The target is the SPOR domain-containing protein from Gammaproteobacteria bacterium.

Target sequence: MVGLPSGWVVRVGVFQIPENAKKRRSLLDENGFNVNLEETKLNGKTAIRVFLGPFSTEEEAERMKARAVMVTNDKAFVARYP

Starting Fv, VH and VL, with each chain numbered sequentially from its first residue: VH: QVQLVQSGAEVKKPGSSVKVSCKASGGISNIGRNSWVRQAPGQGLEWMGWIAPFVRKENYAQKFQGRVIITADESSNTAYMELNSLKSEDTAVYYCAKKQIIRDPSGLWVTLSALAIWGQGTMVTVSS VL: DIVLTQTPLSLPVSLGDQASISCRSSQSLVDLDGDIDLHWYLQKPGQSPKLLIYKASNRASGVPDRFSGSGSGTDFTLKISRVEAEDLGVYFCSQSLDGRKVTFGAGTKLELK

Structures and binding outcomes alike are computational estimates taken from predicted interfaces; nothing here has been measured.

Start with V110I in VH, a substitution in CDR-H3. It may render the binder, relative to the parent, equally potent at binding the target. V110 rests against target K23, and I110 does the same. Nearby, VH L108 loses its contact with target F15, with no visible cost in the prediction. Isoleucine is only slightly larger than valine and just as nonpolar, which probably explains why so little changes. The parent stays the starting design.

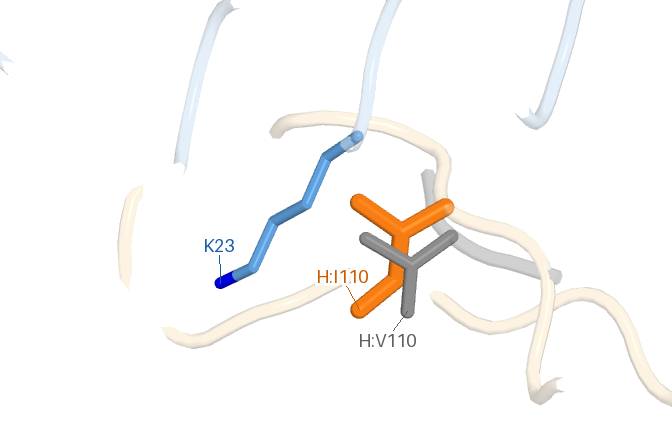
VH V110I beside target K23, with the old side chain in gray, the new one in orange and the target in blue. The close-ups each come from a single predicted structure, whose polar contacts are dashed; the text counts only contacts that most of the models share.

Also in CDR-H3, the VH D104S variant shows much poorer predicted binding. In the parent, D104 forms a salt bridge with target K23. S104 is left with only marginal contact there, and VH L108 again loses target F15. Serine carries no charge to pair with the lysine, so the missing salt bridge is a plausible part of the drop, though the contacts can't show that it is all of it. The parent is kept.

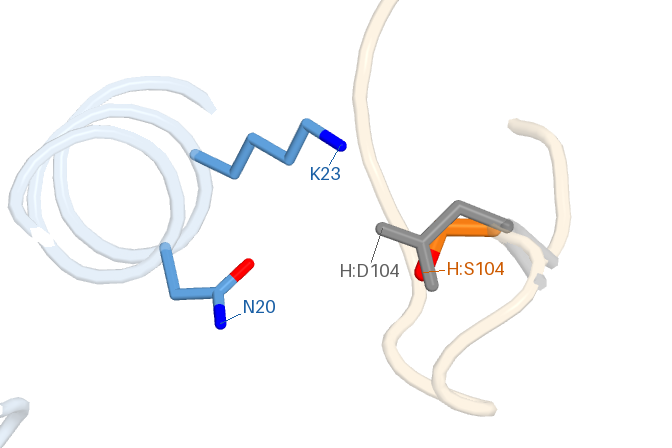
VH D104S, drawn with target N20 and K23.

G32D/R103S pairs a CDR-H1 substitution with one in CDR-H3, both in VH. When introduced into this binder, the pair is predicted to impair binding to the target severely. In the parent, the backbone of G32 hydrogen-bonds to target N31, while R103 only grazes target N73. The variant's complex isn't predicted reliably enough to read new contacts from it. Aspartate does bring negative charge close to target E30, which may be unwelcome, but the two changes can't be separated. The parent is unchanged.

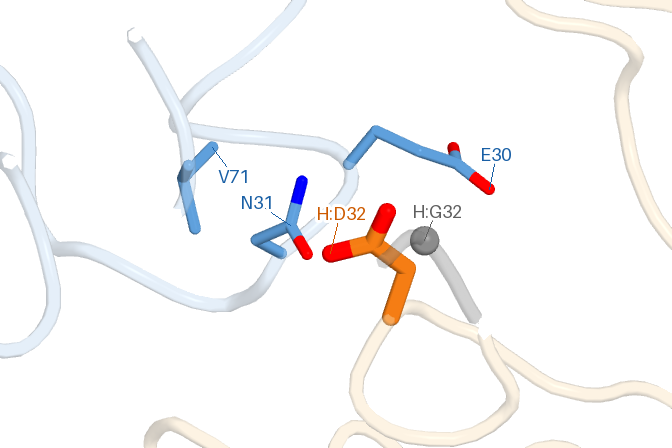
VH G32D laid onto the earlier design's pose, with target E30, N31 and V71.

F54W/L108V changes CDR-H2 and CDR-H3 of VH together. Our model suggests that this pair strongly hinders recognition of the target. F54 sits on target R67, M70 and V71 and hydrogen-bonds to R67 through its backbone; L108 covers target F15 and N20. Here too the predicted placement of the variant is too uncertain to say what replaces those contacts, so the contacts don't explain the result, and neither substitution can be singled out. The parent remains in place.

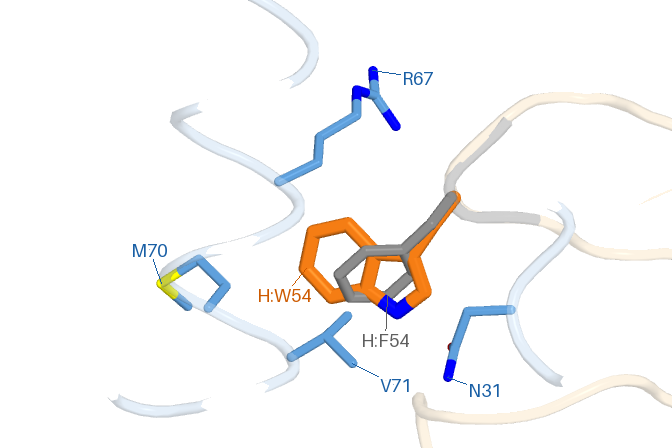
VH F54W, with target N31, R67, M70 and V71.

Now a single substitution in CDR-H2, V55T in VH. Predicted effect on affinity: beneficial. V55 sits against target G32 and F33. T55 keeps both contacts, and its side chain adds a hydrogen bond to the backbone of target N31. VH K57 gives up its own hydrogen bond to the backbone of target G32 in the process. Threonine is close to valine in size but has a hydroxyl, so the likely benefit is a polar contact gained without losing the fit. V55T is carried forward, and this variant becomes the parent.

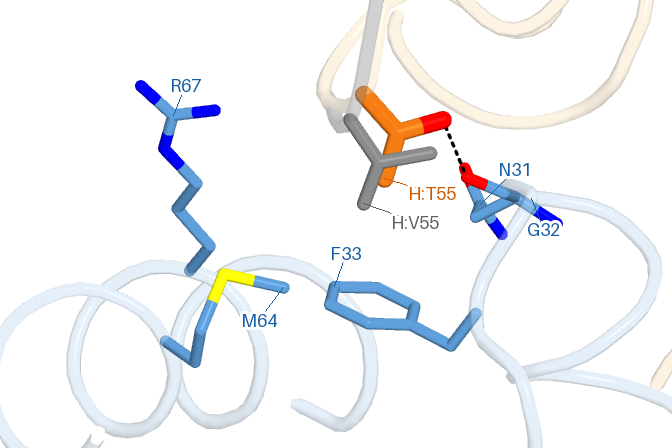
VH V55T, with target N31, G32, F33, M64 and R67.

G32K/W109I returns to CDR-H1 and CDR-H3 of VH. It may render the binder, relative to the parent, less potent at binding the target. K32 keeps the backbone hydrogen bond to target N31. W109 lies over target V71, T72 and N73, whereas I109 touches L27 instead. VH N30 gains hydrogen bonds to target N31 and V71, and K57 regains one to G32. Against that, VH I31 leaves target V71, and R33 loses its salt bridge with D29 and its paired backbone hydrogen bonding with E30. Those R33 losses may outweigh the gains, but the model doesn't say which substitution causes them. The parent holds.

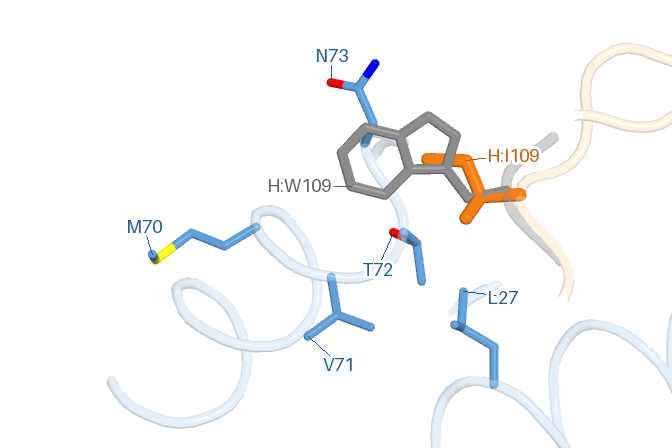
VH W109I, with target L27, M70, V71, T72 and N73.

The G32L/T55V variant, both substitutions in VH, shows poorer predicted binding. L32 makes nonpolar contact with target N31 and V71 but loses the backbone hydrogen bond to N31. V55 still touches target G32 and F33, without threonine's hydrogen bond to the N31 backbone. K57 regains its bond to the G32 backbone, while R33 again loses the D29 salt bridge and backbone hydrogen bonds to E30. Fewer polar contacts along target D29 to N31 is the probable theme, with the blame shared between the two changes. The parent is retained.

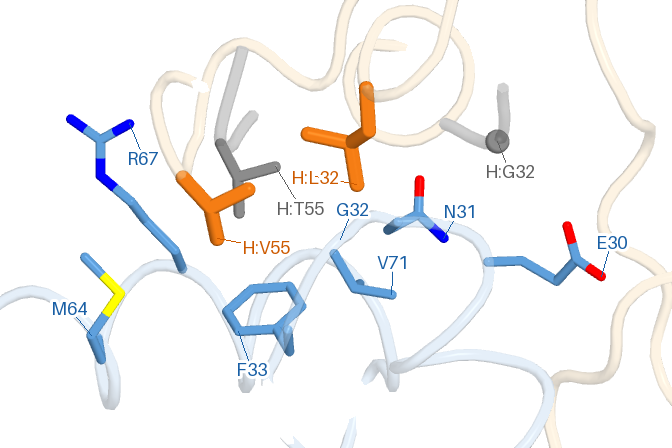
VH G32L and T55V, with target E30, N31, G32, F33, M64, R67 and V71.

F54I in VH comes together with L32R in CDR-L1 of VL. When introduced into this binder, the pair is predicted to improve binding to the target. F54 touches target M70 and V71; I54 reaches N31, F33, R67 and V71 and keeps the backbone hydrogen bond to R67. VL L32 has no lasting contact, while R32 lies against target R25 despite the matching positive charges. VH W109 also shifts from target V71, T72 and N73 to L27. The broader nonpolar contact of I54 is a reasonable explanation, but this test doesn't isolate it. Both substitutions go into the new parent.

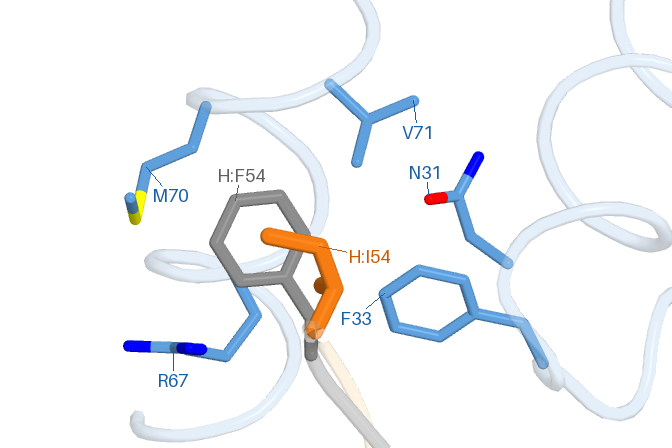
VH F54I, with target N31, F33, R67, M70 and V71.

Position 55 in VH comes up again with T55Y. Our model suggests that this substitution hinders recognition of the target. Y55 still covers target G32 and F33 and adds M64, but the hydrogen bond from T55 to the N31 backbone is gone. Elsewhere, VH W109 gains target N73, and framework residue E74 loses its salt bridge with R67. Tyrosine is much bulkier than threonine, so it may gain surface here at the expense of better polar contacts. The parent keeps T55.

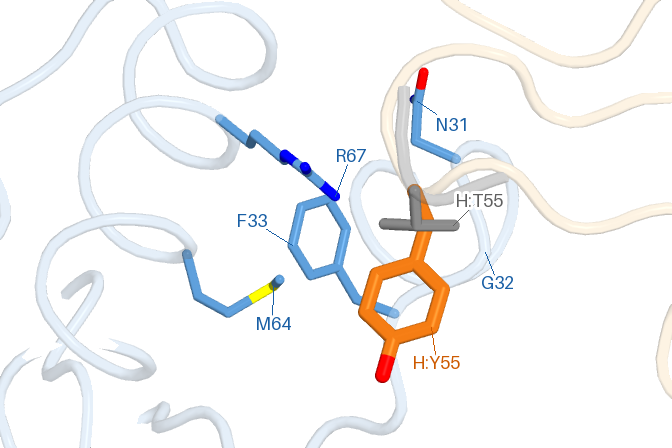
VH T55Y, with target N31, G32, F33, M64 and R67.

W109L/T111V makes two changes in CDR-H3 of VH. Predicted effect on affinity: beneficial. In this parent W109 sits on target L27, and L109 keeps that contact. T111 touches only target E30, while V111 touches both E30 and L27. Two aliphatic side chains now meet a target leucine, so a more nonpolar patch is the likely reason, although the gain can't be divided between them. Both substitutions are carried forward into the new parent.

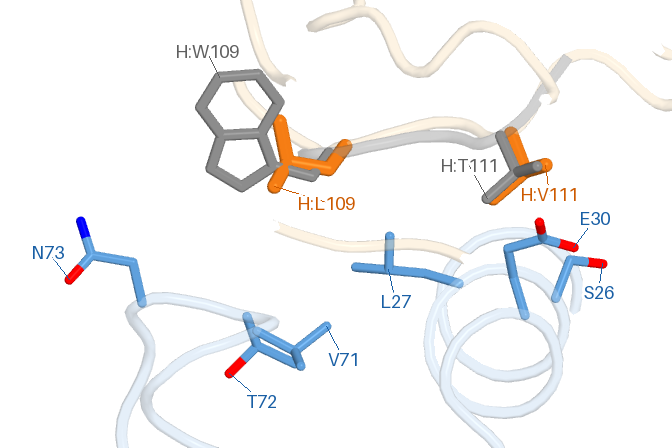
VH W109L and T111V, with target S26, L27, E30, V71, T72 and N73.

R32L in VL puts the original leucine back into CDR-L1. It may render the binder, relative to the parent, equally potent at binding the target. R32 sits against target R25, a like-charged neighbor; L32 makes no lasting contact. The arginine's contact and the charge repulsion may roughly cancel. This also hints that F54I did more than L32R in their joint trial, though the background has changed since then. The parent keeps R32.

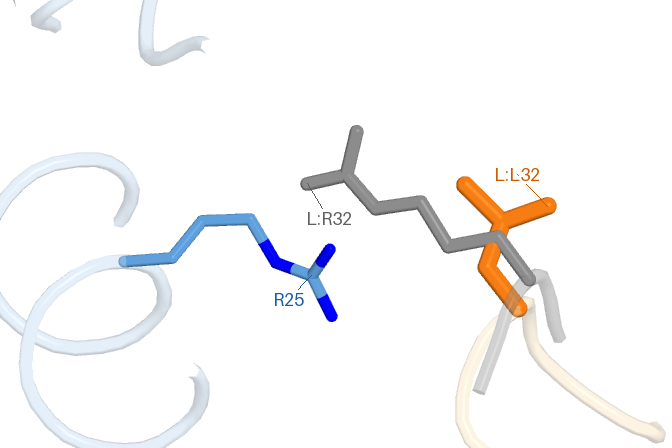
VL R32L, with target R25.

The I54F/L108G variant, with both substitutions in VH, shows poorer predicted binding. F54 returns to target M70 and V71, keeping its backbone hydrogen bond to R67 but giving up side-chain contact with N31 and F33. G108 loses the contacts L108 makes with target F15 and N20. VL D33 gains a backbone hydrogen bond to target K22, which doesn't make up the difference. Glycine has no side chain to cover a phenylalanine, so lost nonpolar contact at both sites is the likely cause, in unknown shares. The parent stands.

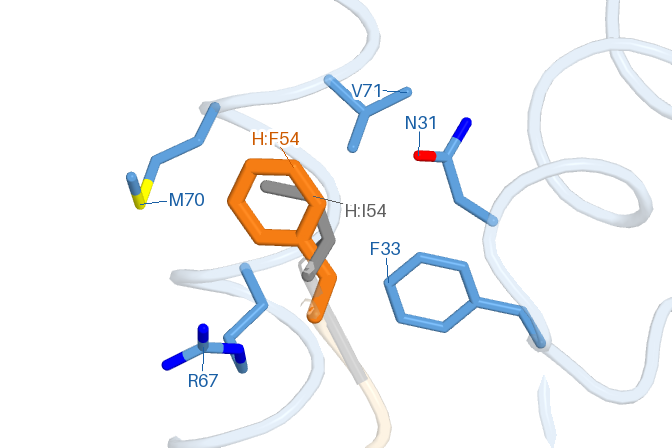
VH I54F, with target N31, F33, R67, M70 and V71.

A52H in CDR-H2 of VH is combined with D33Q in CDR-L1 of VL. When introduced into this binder, the pair is predicted to impair binding to the target. A52 touches target N31; H52 adds side-chain hydrogen bonds to the backbone of E30 and G32. VL D33 contacts target K22 and forms a salt bridge with R25, but Q33 keeps only weak contacts in that area. VL R32 picks up a salt bridge with target D29, while VH R33 loses its own. Glutamine is neutral and can't replace the charge pair with R25, which may be part of the cost; the share due to A52H is unknown. The parent is not replaced.

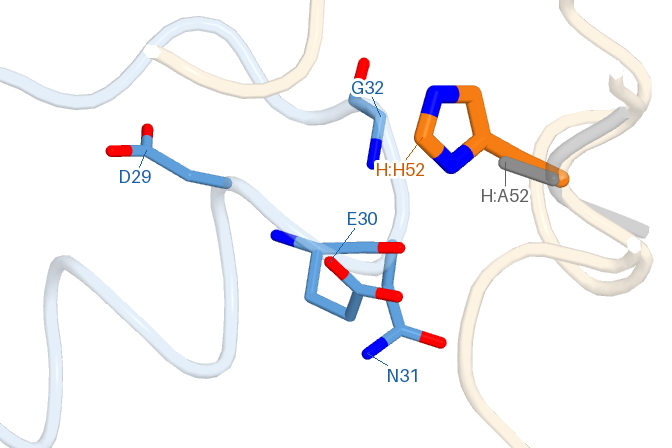
VH A52H, with target D29, E30, N31 and G32.

G32D in VH is tried with D33N in VL. Our model suggests that the pair strongly hinders recognition of the target. D32 has only slight contact with target N31 and loses the backbone hydrogen bond. N33 stays on target K22 and hydrogen-bonds to R25 and S26, but without a salt bridge. VH R33 also loses its salt bridge with target D29 and backbone hydrogen bonds to E30, while VL R32 gains a salt bridge with D29. Losing a negative charge opposite R25 and adding one near E30 both run against the target's charges, a plausible joint cause. The parent stays.

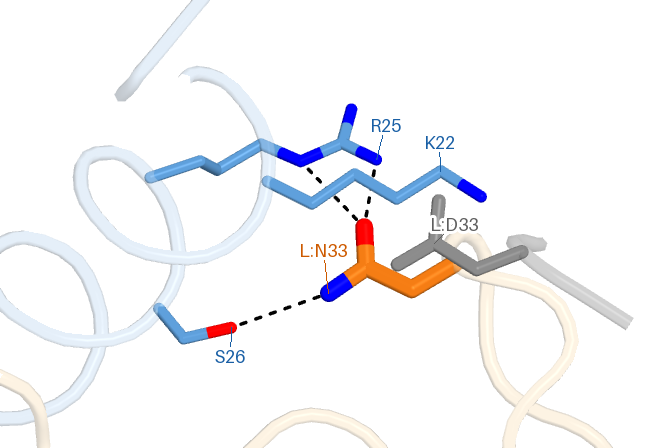
VL D33N, with target K22, R25 and S26.

D104K/L109F alters two CDR-H3 positions in VH. Predicted effect on affinity: none expected. K104 loses the salt bridge with target K23 and keeps little contact with it. F109 holds target L27 and adds T72, while L108 swaps F15 for K23. Given the like charges at position 104, the contacts don't really explain the even result. F109 may compensate, but no variant tests that, and the outcome weakens any claim that the D104 salt bridge is essential in this background. The parent goes on unchanged.

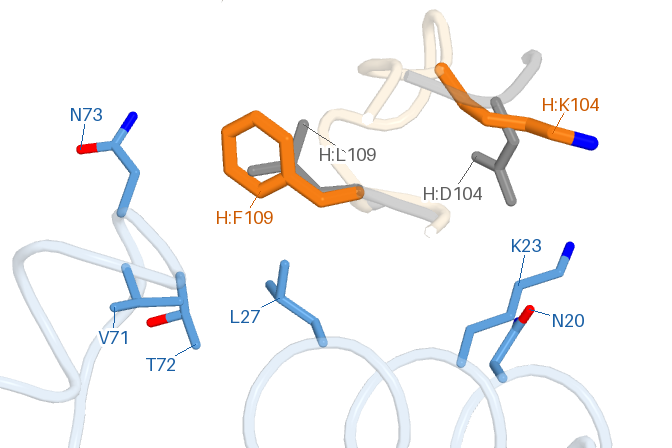
VH D104K and L109F, with target N20, K23, L27, V71, T72 and N73.

I54D in VH is a lone substitution in CDR-H2. It may render the binder, relative to the parent, less potent at binding the target. D54 keeps the backbone hydrogen bond to target R67 and adds a salt bridge with it, but it loses I54's contacts with N31 and F33. The lesson is probably that a new charge pair doesn't repay lost nonpolar contact at this spot. The parent keeps I54.

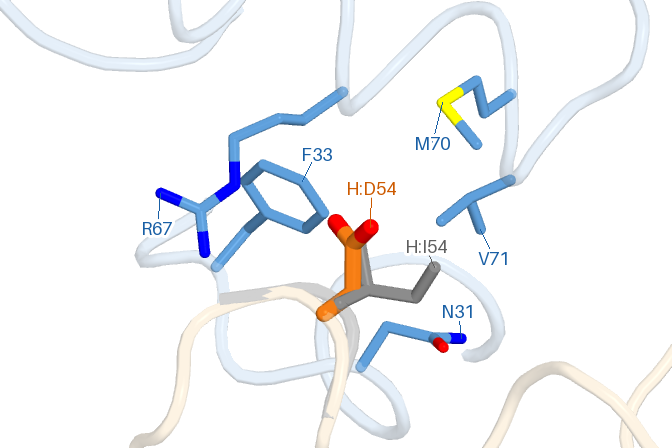
VH I54D, with target N31, F33, R67, M70 and V71.

The R33Y/K57S variant, in CDR-H1 and CDR-H2 of VH, shows poorer predicted binding. R33 forms a salt bridge with target D29 and hydrogen-bonds to the backbone of D29 and E30. Y33 keeps paired backbone hydrogen bonding and contact with E30 but loses the rest. S57 has little of K57's contact with target G32, and I54 and T55 lose neighbors too. Tyrosine has no positive charge to offer D29, a likely part of the penalty, with K57S unresolved. The parent is still the better design in the prediction.

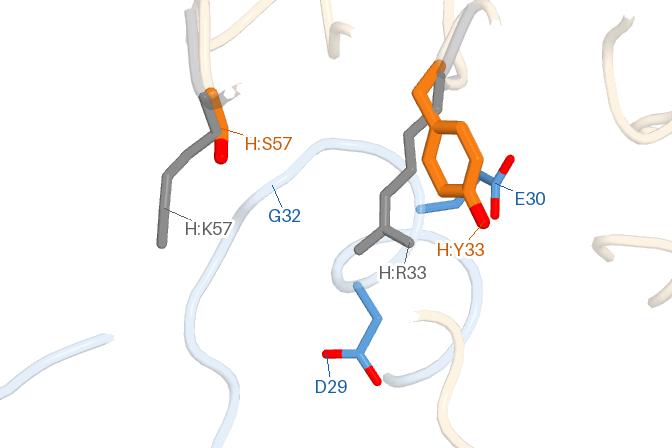
VH R33Y and K57S, with target D29, E30 and G32.

V111F in VH is paired with R32H in VL. When introduced into this binder, the pair is predicted to have no effect on binding to the target. F111 touches target L27 and E30, just as V111 does. H32 stays against target R25 and gains a hydrogen bond to it. VH R33 loses some hydrogen bonds to E30 but keeps its salt bridge with D29, and I101 leaves L27 while L108 gains K23. Phenylalanine is also nonpolar, which may be why it can stand in for valine. The parent is not replaced.

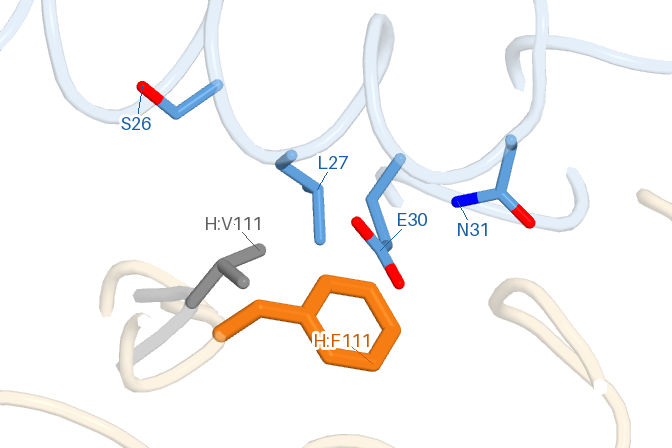
VH V111F, with target S26, L27, E30 and N31.

The best design overall is therefore the parent that emerged from W109L/T111V. It differs from the start by F54I, V55T, W109L and T111V in VH and L32R in VL, and is predicted to bind far better than the start.

Final Fv, VH and VL: VH: QVQLVQSGAEVKKPGSSVKVSCKASGGISNIGRNSWVRQAPGQGLEWMGWIAPITRKENYAQKFQGRVIITADESSNTAYMELNSLKSEDTAVYYCAKKQIIRDPSGLLVVLSALAIWGQGTMVTVSS VL: DIVLTQTPLSLPVSLGDQASISCRSSQSLVDRDGDIDLHWYLQKPGQSPKLLIYKASNRASGVPDRFSGSGSGTDFTLKISRVEAEDLGVYFCSQSLDGRKVTFGAGTKLELK

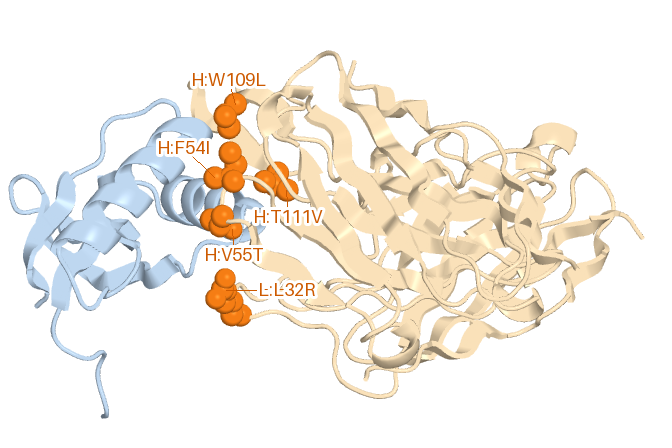
The whole final complex, with the target in pale blue, the binder in pale orange and the side chains that differ from the start as orange spheres.

What does this target want from a binder? The predictions favor nonpolar side chains of moderate size over its greasy patches. At VH 54, isoleucine spans target N31, F33, R67 and V71, and aspartate does worse there even with a salt bridge to R67. Phenylalanine and tryptophan at 54 also fared badly, but only alongside changes at L108. Leucine at 109 and valine at 111 suit target L27; phenylalanine seems tolerated at either, judging from paired changes. Keep L108 over F15 and N20, though its value was never tested alone.

VH 55 favors a small side chain that can hydrogen-bond to the N31 backbone: threonine beats valine in a clean test, and tyrosine is worse. VH 32 is best left as glycine, since aspartate, lysine and leucine all came with losses, each in a pair.

For charge, match the target's pattern. Keep R33 facing D29, and an acid at VL 33 facing R25; the neutral replacements at both positions did worse, always with a partner change. D104 opposite K23 is worth keeping, since serine is far worse, but the even result for D104K/L109F leaves its role uncertain. VL 32 looks permissive. Above all, avoid trading nonpolar contact for a lone new charge pair at VH 54, or adding bulk at VH 55.